Researcher: An isoleucine stands out in this site, a hydrophobic side chain directly after a glutamate and an arginine. It belongs to the target, ribosome-associated heat shock protein Hsp15 from Caulobacteraceae: MSDLGLMATSASCRVDVWLWRARFVKTRSLAAALVERGAVRLTHQGRQVRLDKPSRCVHPGDSLVFSLNERITAVRIEALGERRGPPSEARALYSPLDVVDPG

The starting design is a 94-residue minibinder: HKNSISRQTMIETFFDGLLRRIKRAQEKELKKTGLSKKERKKIVKKYLKIFKKELRKHMKFMLKNAKNYTNEEIEDLFKEASSKYINEFKKIVQ

Predicted complex (target, then binder):
């Protein structure tokens, strides 16, 4: 009955794998390069960090902001996924974040 | 709202990406010269520091005046600045 909660809190995934599963980049190598360029920021439990290692793990509830194709993409991680599936499966892994002025 | 990120985060993330693009463009142009690898790294470091300082001034201005700009306008302004800088760098090293 409560196994889904434990699975969510114990599960993690490398950020480069997640970006690839979510279909933001075509290959794992491109995902790793994006992270190594310093173009990805992670927010975990309210703390923001600029990533430098593609092996950094992410969790559901985290937010990612990254610069790709000269545009900013901002998403909340909803699920880690199991594989790089079709586009509909990939879109279920995240929800978009709005970019807003601080109040 | 929990489903948002700040424009400060957007601007800082875009700034980091632009600095990487500028560094690579400088390295590409300097490889066309007869300078050693050590000399090329020294020149990249010098000019990247100058550009970083100038871009930070623009970033601070945009953060103070964020209400006057859309997200797309901010992205476009930084892209224009980086292109102008790369073109001026090309003229310097020719």
């Amino acid at each position: 009955m409560s196994d889904l909660g434990l699975m969510a809190t114990s599960a993690s995934c490398r950020v480069d794998v997640w970006l690839w599963r979510a279909r933001f980049v075509k290959t794992r190598s491109l995902a790793a390069a994006l992270v190594e360029r310093g173009a990805v920021r992670l927010t975990h439990q309210g703390r923001q960090v600029r990533l430098d290692k593609p092996s950094r793990c992410v969790h559901p509830g985290d937010s990612l902001v990254f610069s790709l194709n000269e545009r900013i993409t901002a998403v909340r991680i909803e699920a880690l996924g199991e594989r790089r599936g079709p586009p509909s499966e990939a879109r279920a892994l995240y929800s978009p974040l709005d970019v807003v002025d601080p109040g | 709202h929990k489903n948002s990120i700040s424009r400060q985060t957007m601007i800082e993330t875009f700034f980091d990406g632009l600095l990487r693009r500028i560094k690579r463009a400088q390295e590409k142009e300097l490889k066309k010269t007869g300078l050693s690898k050590k000399e090329r790294k020294k020149i990249v470091k010098k000019y990247l520091k100058i550009f970083k300082k100038e871009l930070r001034k623009h970033m601070k201005f945009m953060l103070k005046n964020a209400k006057n700009y859309t997200n797309e306008e901010i992205e476009d302004l930084f892209k224009e600045a980086s292109s102008k800088y790369i073109n001026e760098f090309k003229k310097i090293v020719q």

Modeller: All structures and outcomes here are computed, and none is measured.

Researcher: F14L changes a residue on the binder's first helix that rests against target E70 and I72. Is the prediction better, worse or a tie?

Modeller: Far better, and this mutant becomes the baseline. Leucine keeps both contacts, so its smaller, nonaromatic side chain probably fits more comfortably.

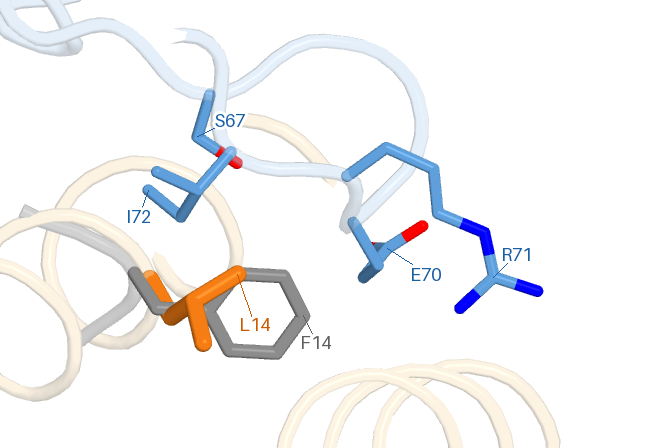
F14L near target S67, E70, R71 and I72, with the old side chain gray, the new one orange and target residues blue. Only one of the repeated predictions is pictured each time, with dashes for its possible hydrogen bonds; only those that persist from model to model count as bonds in the text.

Researcher: Binder E75, on the third helix, forms a salt bridge with target R71 and a hydrogen bond to the I72 backbone. Does E75R weaken or strengthen the association?

Modeller: It greatly weakens predicted binding, leaving no reliable placement. Arginine presumably repels target R71 and cannot accept that hydrogen bond.

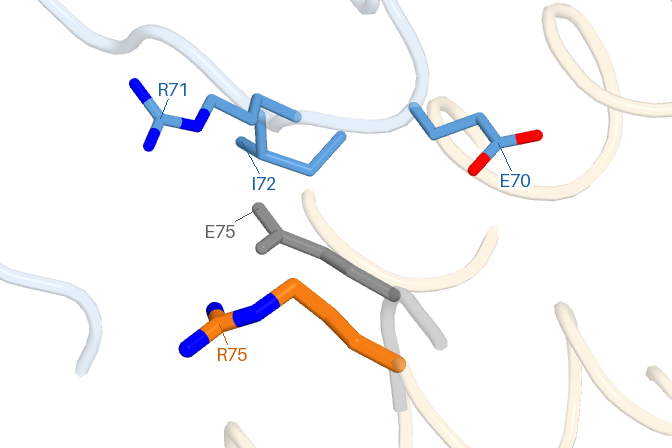
E75R beside target E70, R71 and I72.

Researcher: Binder E12 grazes target R41, L14 meets target E70 and I72, and K79 lies against target E70, near R71. Is binding preserved in E12Q+L14Y+K79I?

Modeller: No, it is predicted to fall sharply, with the pose uncertain. An aromatic ring back at position 14 is a plausible cause, but the replacements are not separated.

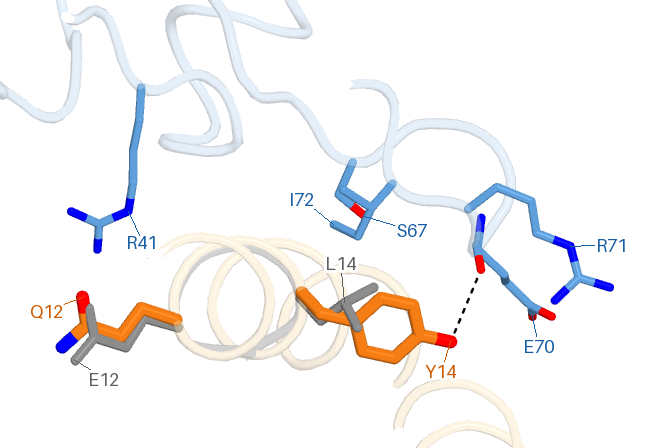
L14Y and E12Q with target R41, S67, E70, R71 and I72.

Researcher: L18, on the binder's first helix, only brushes target E70. Is L18N better, worse or the same as the baseline?

Modeller: Better in the prediction, and it is carried forward. Asparagine also hardly reaches E70. Binder T13 gains contact with target S67, while L14 loses target E70 and K79 no longer sits near target R71. A small repositioning may explain the gain.

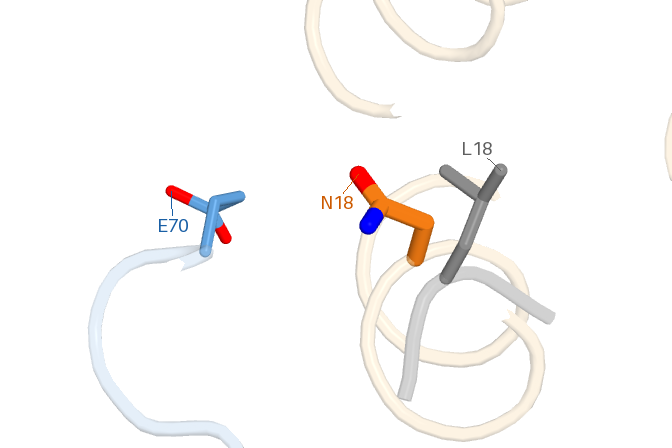
L18N near target E70.

Researcher: Binder T9, in the same helix, hydrogen-bonds to target Q48 and touches V65. Suppose T9S is introduced: what happens to binding?

Modeller: It is expected to weaken. Serine keeps the hydrogen bond but loses V65, and binder I5 loses target L97. Threonine's methyl group probably supplies useful packing.

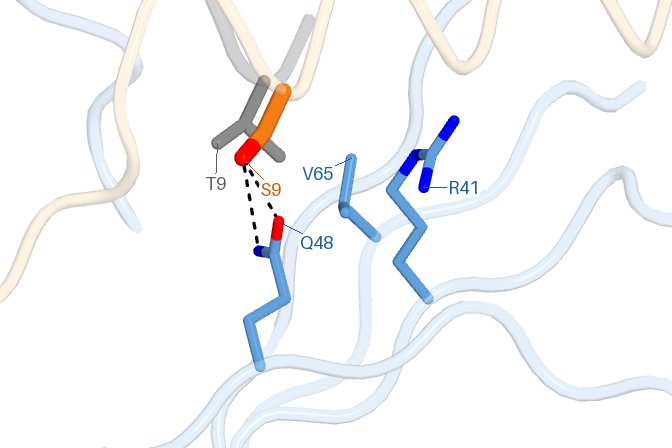
T9S with target R41, Q48 and V65.

Researcher: Binder R20 and R24 sit near the likewise positive target R37, and binder D76 pairs with target R71. Is R20I+R24H+D76S better, worse or tied?

Modeller: A predicted tie, so the baseline stays. I20 contacts target R37 and A39, H24 hydrogen-bonds to R37, and S76 gives up the salt bridge. Gains and losses may cancel, or all may be small.

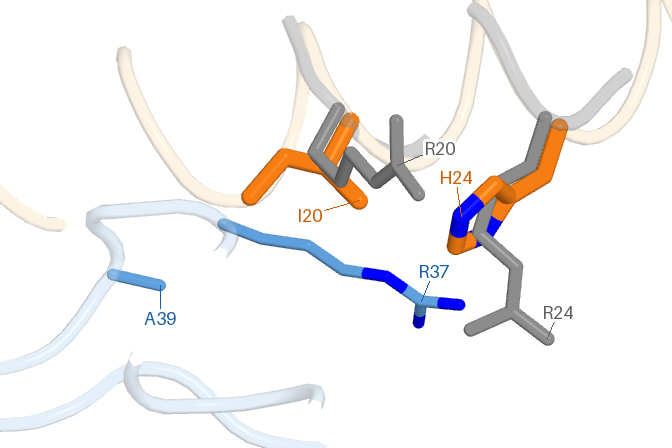
R20I and R24H beside target R37 and A39.

Researcher: Binder R7, early in the first helix, lies along target V99, V100 and D101. Does R7L strengthen or weaken the association?

Modeller: It weakens the modelled association. Leucine retains the backbone hydrogen bond to V100 but stops packing against it, and neighbouring contacts shift. A positive side chain probably suits the acidic D101 better.

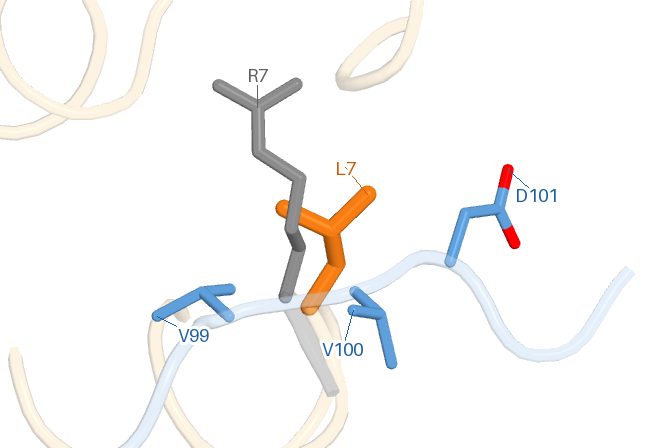
R7L alongside target V99, V100 and D101.

Researcher: S6, on the binder's strand, makes only glancing contact with target V99 and V100. Is binding preserved with S6I?

Modeller: No, it is predicted to drop steeply, and no dependable pose emerges. Serine's sparse contacts do not explain this, though a bulky, branched residue might disturb the junction of strand and helix.

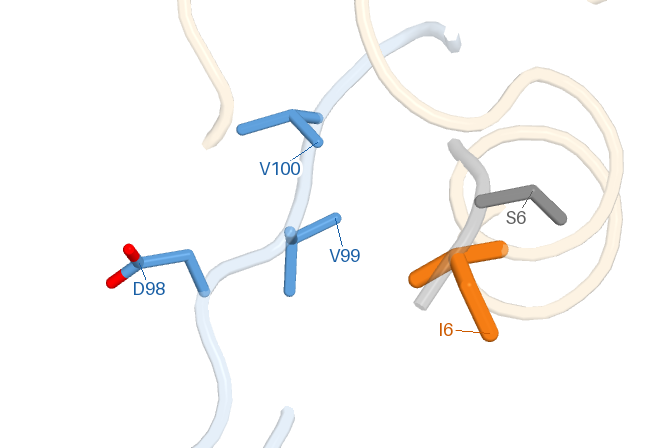
S6I, laid onto the earlier design's pose, with target D98, V99 and V100.

Researcher: Binder loop residue N3 pairs its backbone with target D98, while binder E75 and D76 both form salt bridges with target R71. How does N3L+E75I+D76A compare with the baseline?

Modeller: Far worse, by prediction. L3 keeps the backbone bond and adds contacts with target R76 and L97, and salt bridges appear elsewhere. However, both bridges to R71 vanish, along with the hydrogen bond to target I72. Losing the acids is the likely cause, though no replacement is isolated.

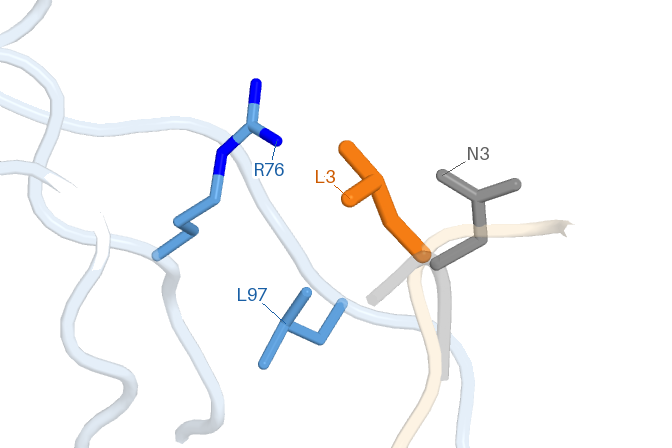
N3L near target R76 and L97.

Researcher: Suppose R24H comes alone, removing a binder charge near target R37. What happens?

Modeller: Predicted binding hardly changes. Histidine makes no lasting target contact here, and the tie suggests the original repulsion costs little.

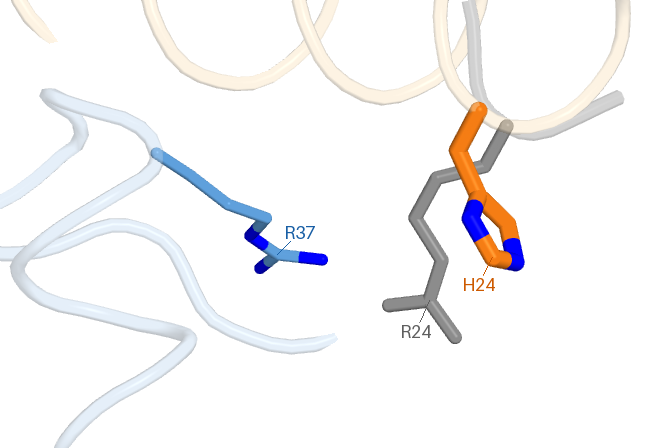
R24H near target R37.

Researcher: R56, on the binder's second helix, has no regular target contact. Is R56K better, worse or a tie?

Modeller: A computed tie. Lysine keeps the charge and also stays off the interface. Binder I5 loses target L97 without evident cost.

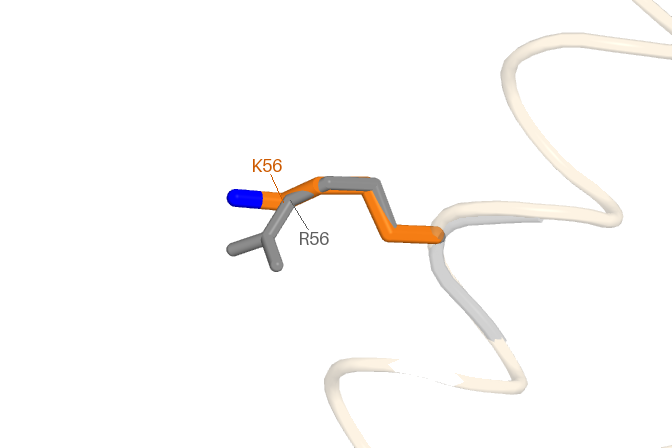
R56K, with no target residue close enough to draw.

Researcher: Binder L14 now rests on target I72 alone. Does restoring phenylalanine with L14F weaken or strengthen the association?

Modeller: It weakens it greatly in the prediction, and the placement becomes unreliable. This agrees with the earlier mutants at position 14: the space seems to suit leucine over an aromatic ring.

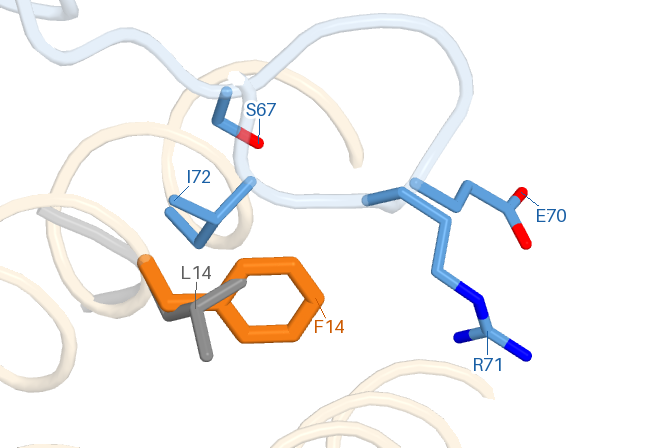
L14F with target S67, E70, R71 and I72.

Researcher: M10, on the binder's first helix, touches both target I72 and V99. Is binding preserved with M10Y?

Modeller: No, modelled binding is much reduced, with no trustworthy pose. Flexible methionine can probably settle between these hydrophobic residues where a rigid, polar-tipped ring cannot.

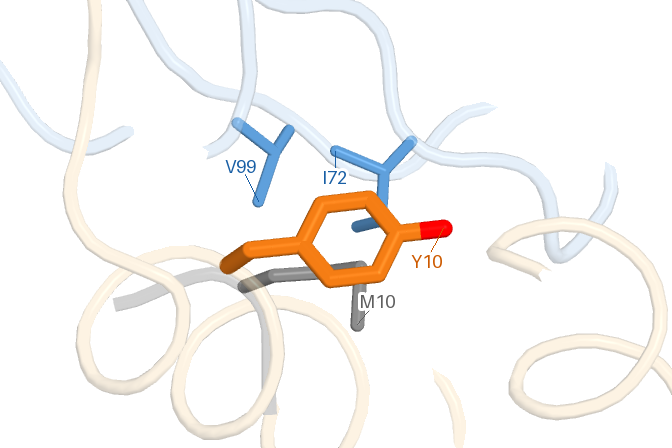
M10Y with target I72 and V99.

Researcher: R24S puts a small polar residue in place of the binder arginine near target R37. Is it better, worse or the same as the baseline?

Modeller: About the same in the prediction. Serine has no persistent target contact. As with histidine, this suggests position 24 contributes little.

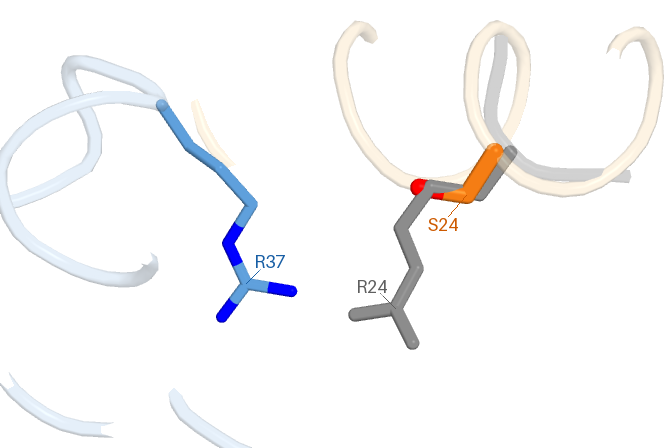
R24S near target R37.

Researcher: Binder loop residue K2 hydrogen-bonds through its backbone to target R76, binder R20 lies against target R37, and binder K79 against target E70. Suppose K2P+R20A+K79I is introduced: what happens to binding?

Modeller: It is predicted to improve greatly, and this mutant becomes the baseline. P2 only skims target R76 and L97, while A20 and I79 keep their packing partners. Removing positive charge near an arginine-rich surface may help, and proline may stiffen the loop. No single replacement earns the credit, particularly as the earlier mutant lacking R20 only ties and the earlier one with K79I fares far worse.

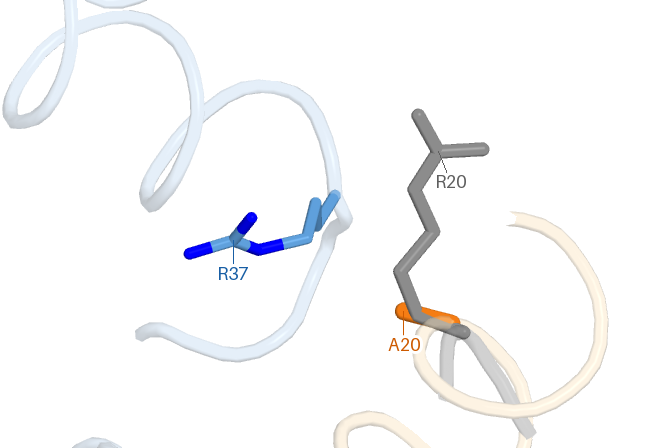
R20A beside target R37.

Researcher: H58, on the binder's second helix, makes no consistent target contact. Is H58F better, worse or a tie?

Modeller: A predicted tie, so the baseline stays. Phenylalanine also remains off the interface, which probably explains why little changes.

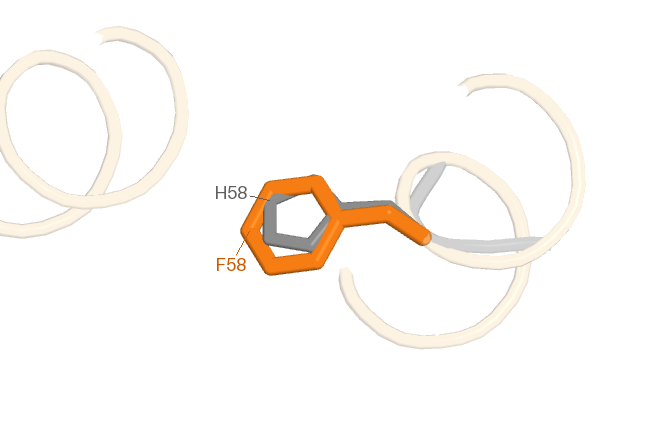
H58F, with no target residue close enough to draw.

Researcher: Which design ranks best overall?

Modeller: The one carrying K2P+F14L+L18N+R20A+K79I, which has a confidently modelled interface and is predicted to bind far better than the start: HPNSISRQTMIETLFDGNLARIKRAQEKELKKTGLSKKERKKIVKKYLKIFKKELRKHMKFMLKNAKNYTNEEIEDLFIEASSKYINEFKKIVQ

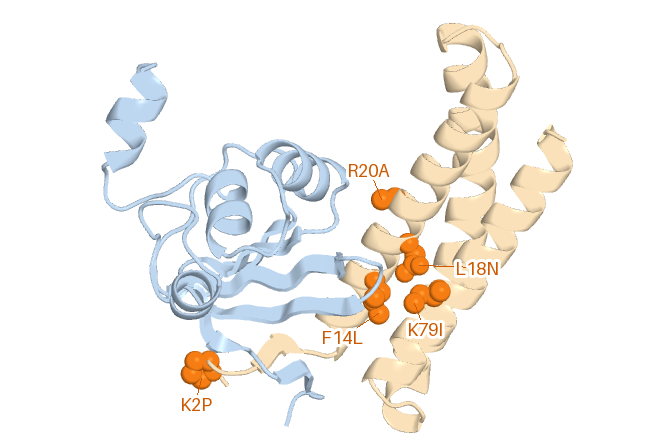
The whole final complex, with the target pale blue, the binder pale orange and side chains that differ from the start as orange spheres.

Researcher: What does this target want from a binder?

Modeller: The predictions favor a short backbone stretch, through binder N3, I5 and R7, paired with target D98 and V100, followed by a helix covering target V65, I72 and V99. Along that part of the binder they favor a small serine at 6, arginine at 7, threonine at 9, flexible methionine at 10 and leucine at 14. Polar asparagine does better than leucine at 18.

They also favor an acid at binder position 75, facing target R71. Binder T13 and D16 engage target R41, and binder R21 pairs with target E70, though no mutant tests them. Proline at 2, alanine at 20 and isoleucine at 79 are supported only as a set, while binder positions 24, 56 and 58 tolerate the replacements tried.

The predictions argue against aromatic rings at binder positions 10 and 14, a bulky branched residue at 6, losing the charge at 7 or the methyl group at 9, and a positive charge at 75.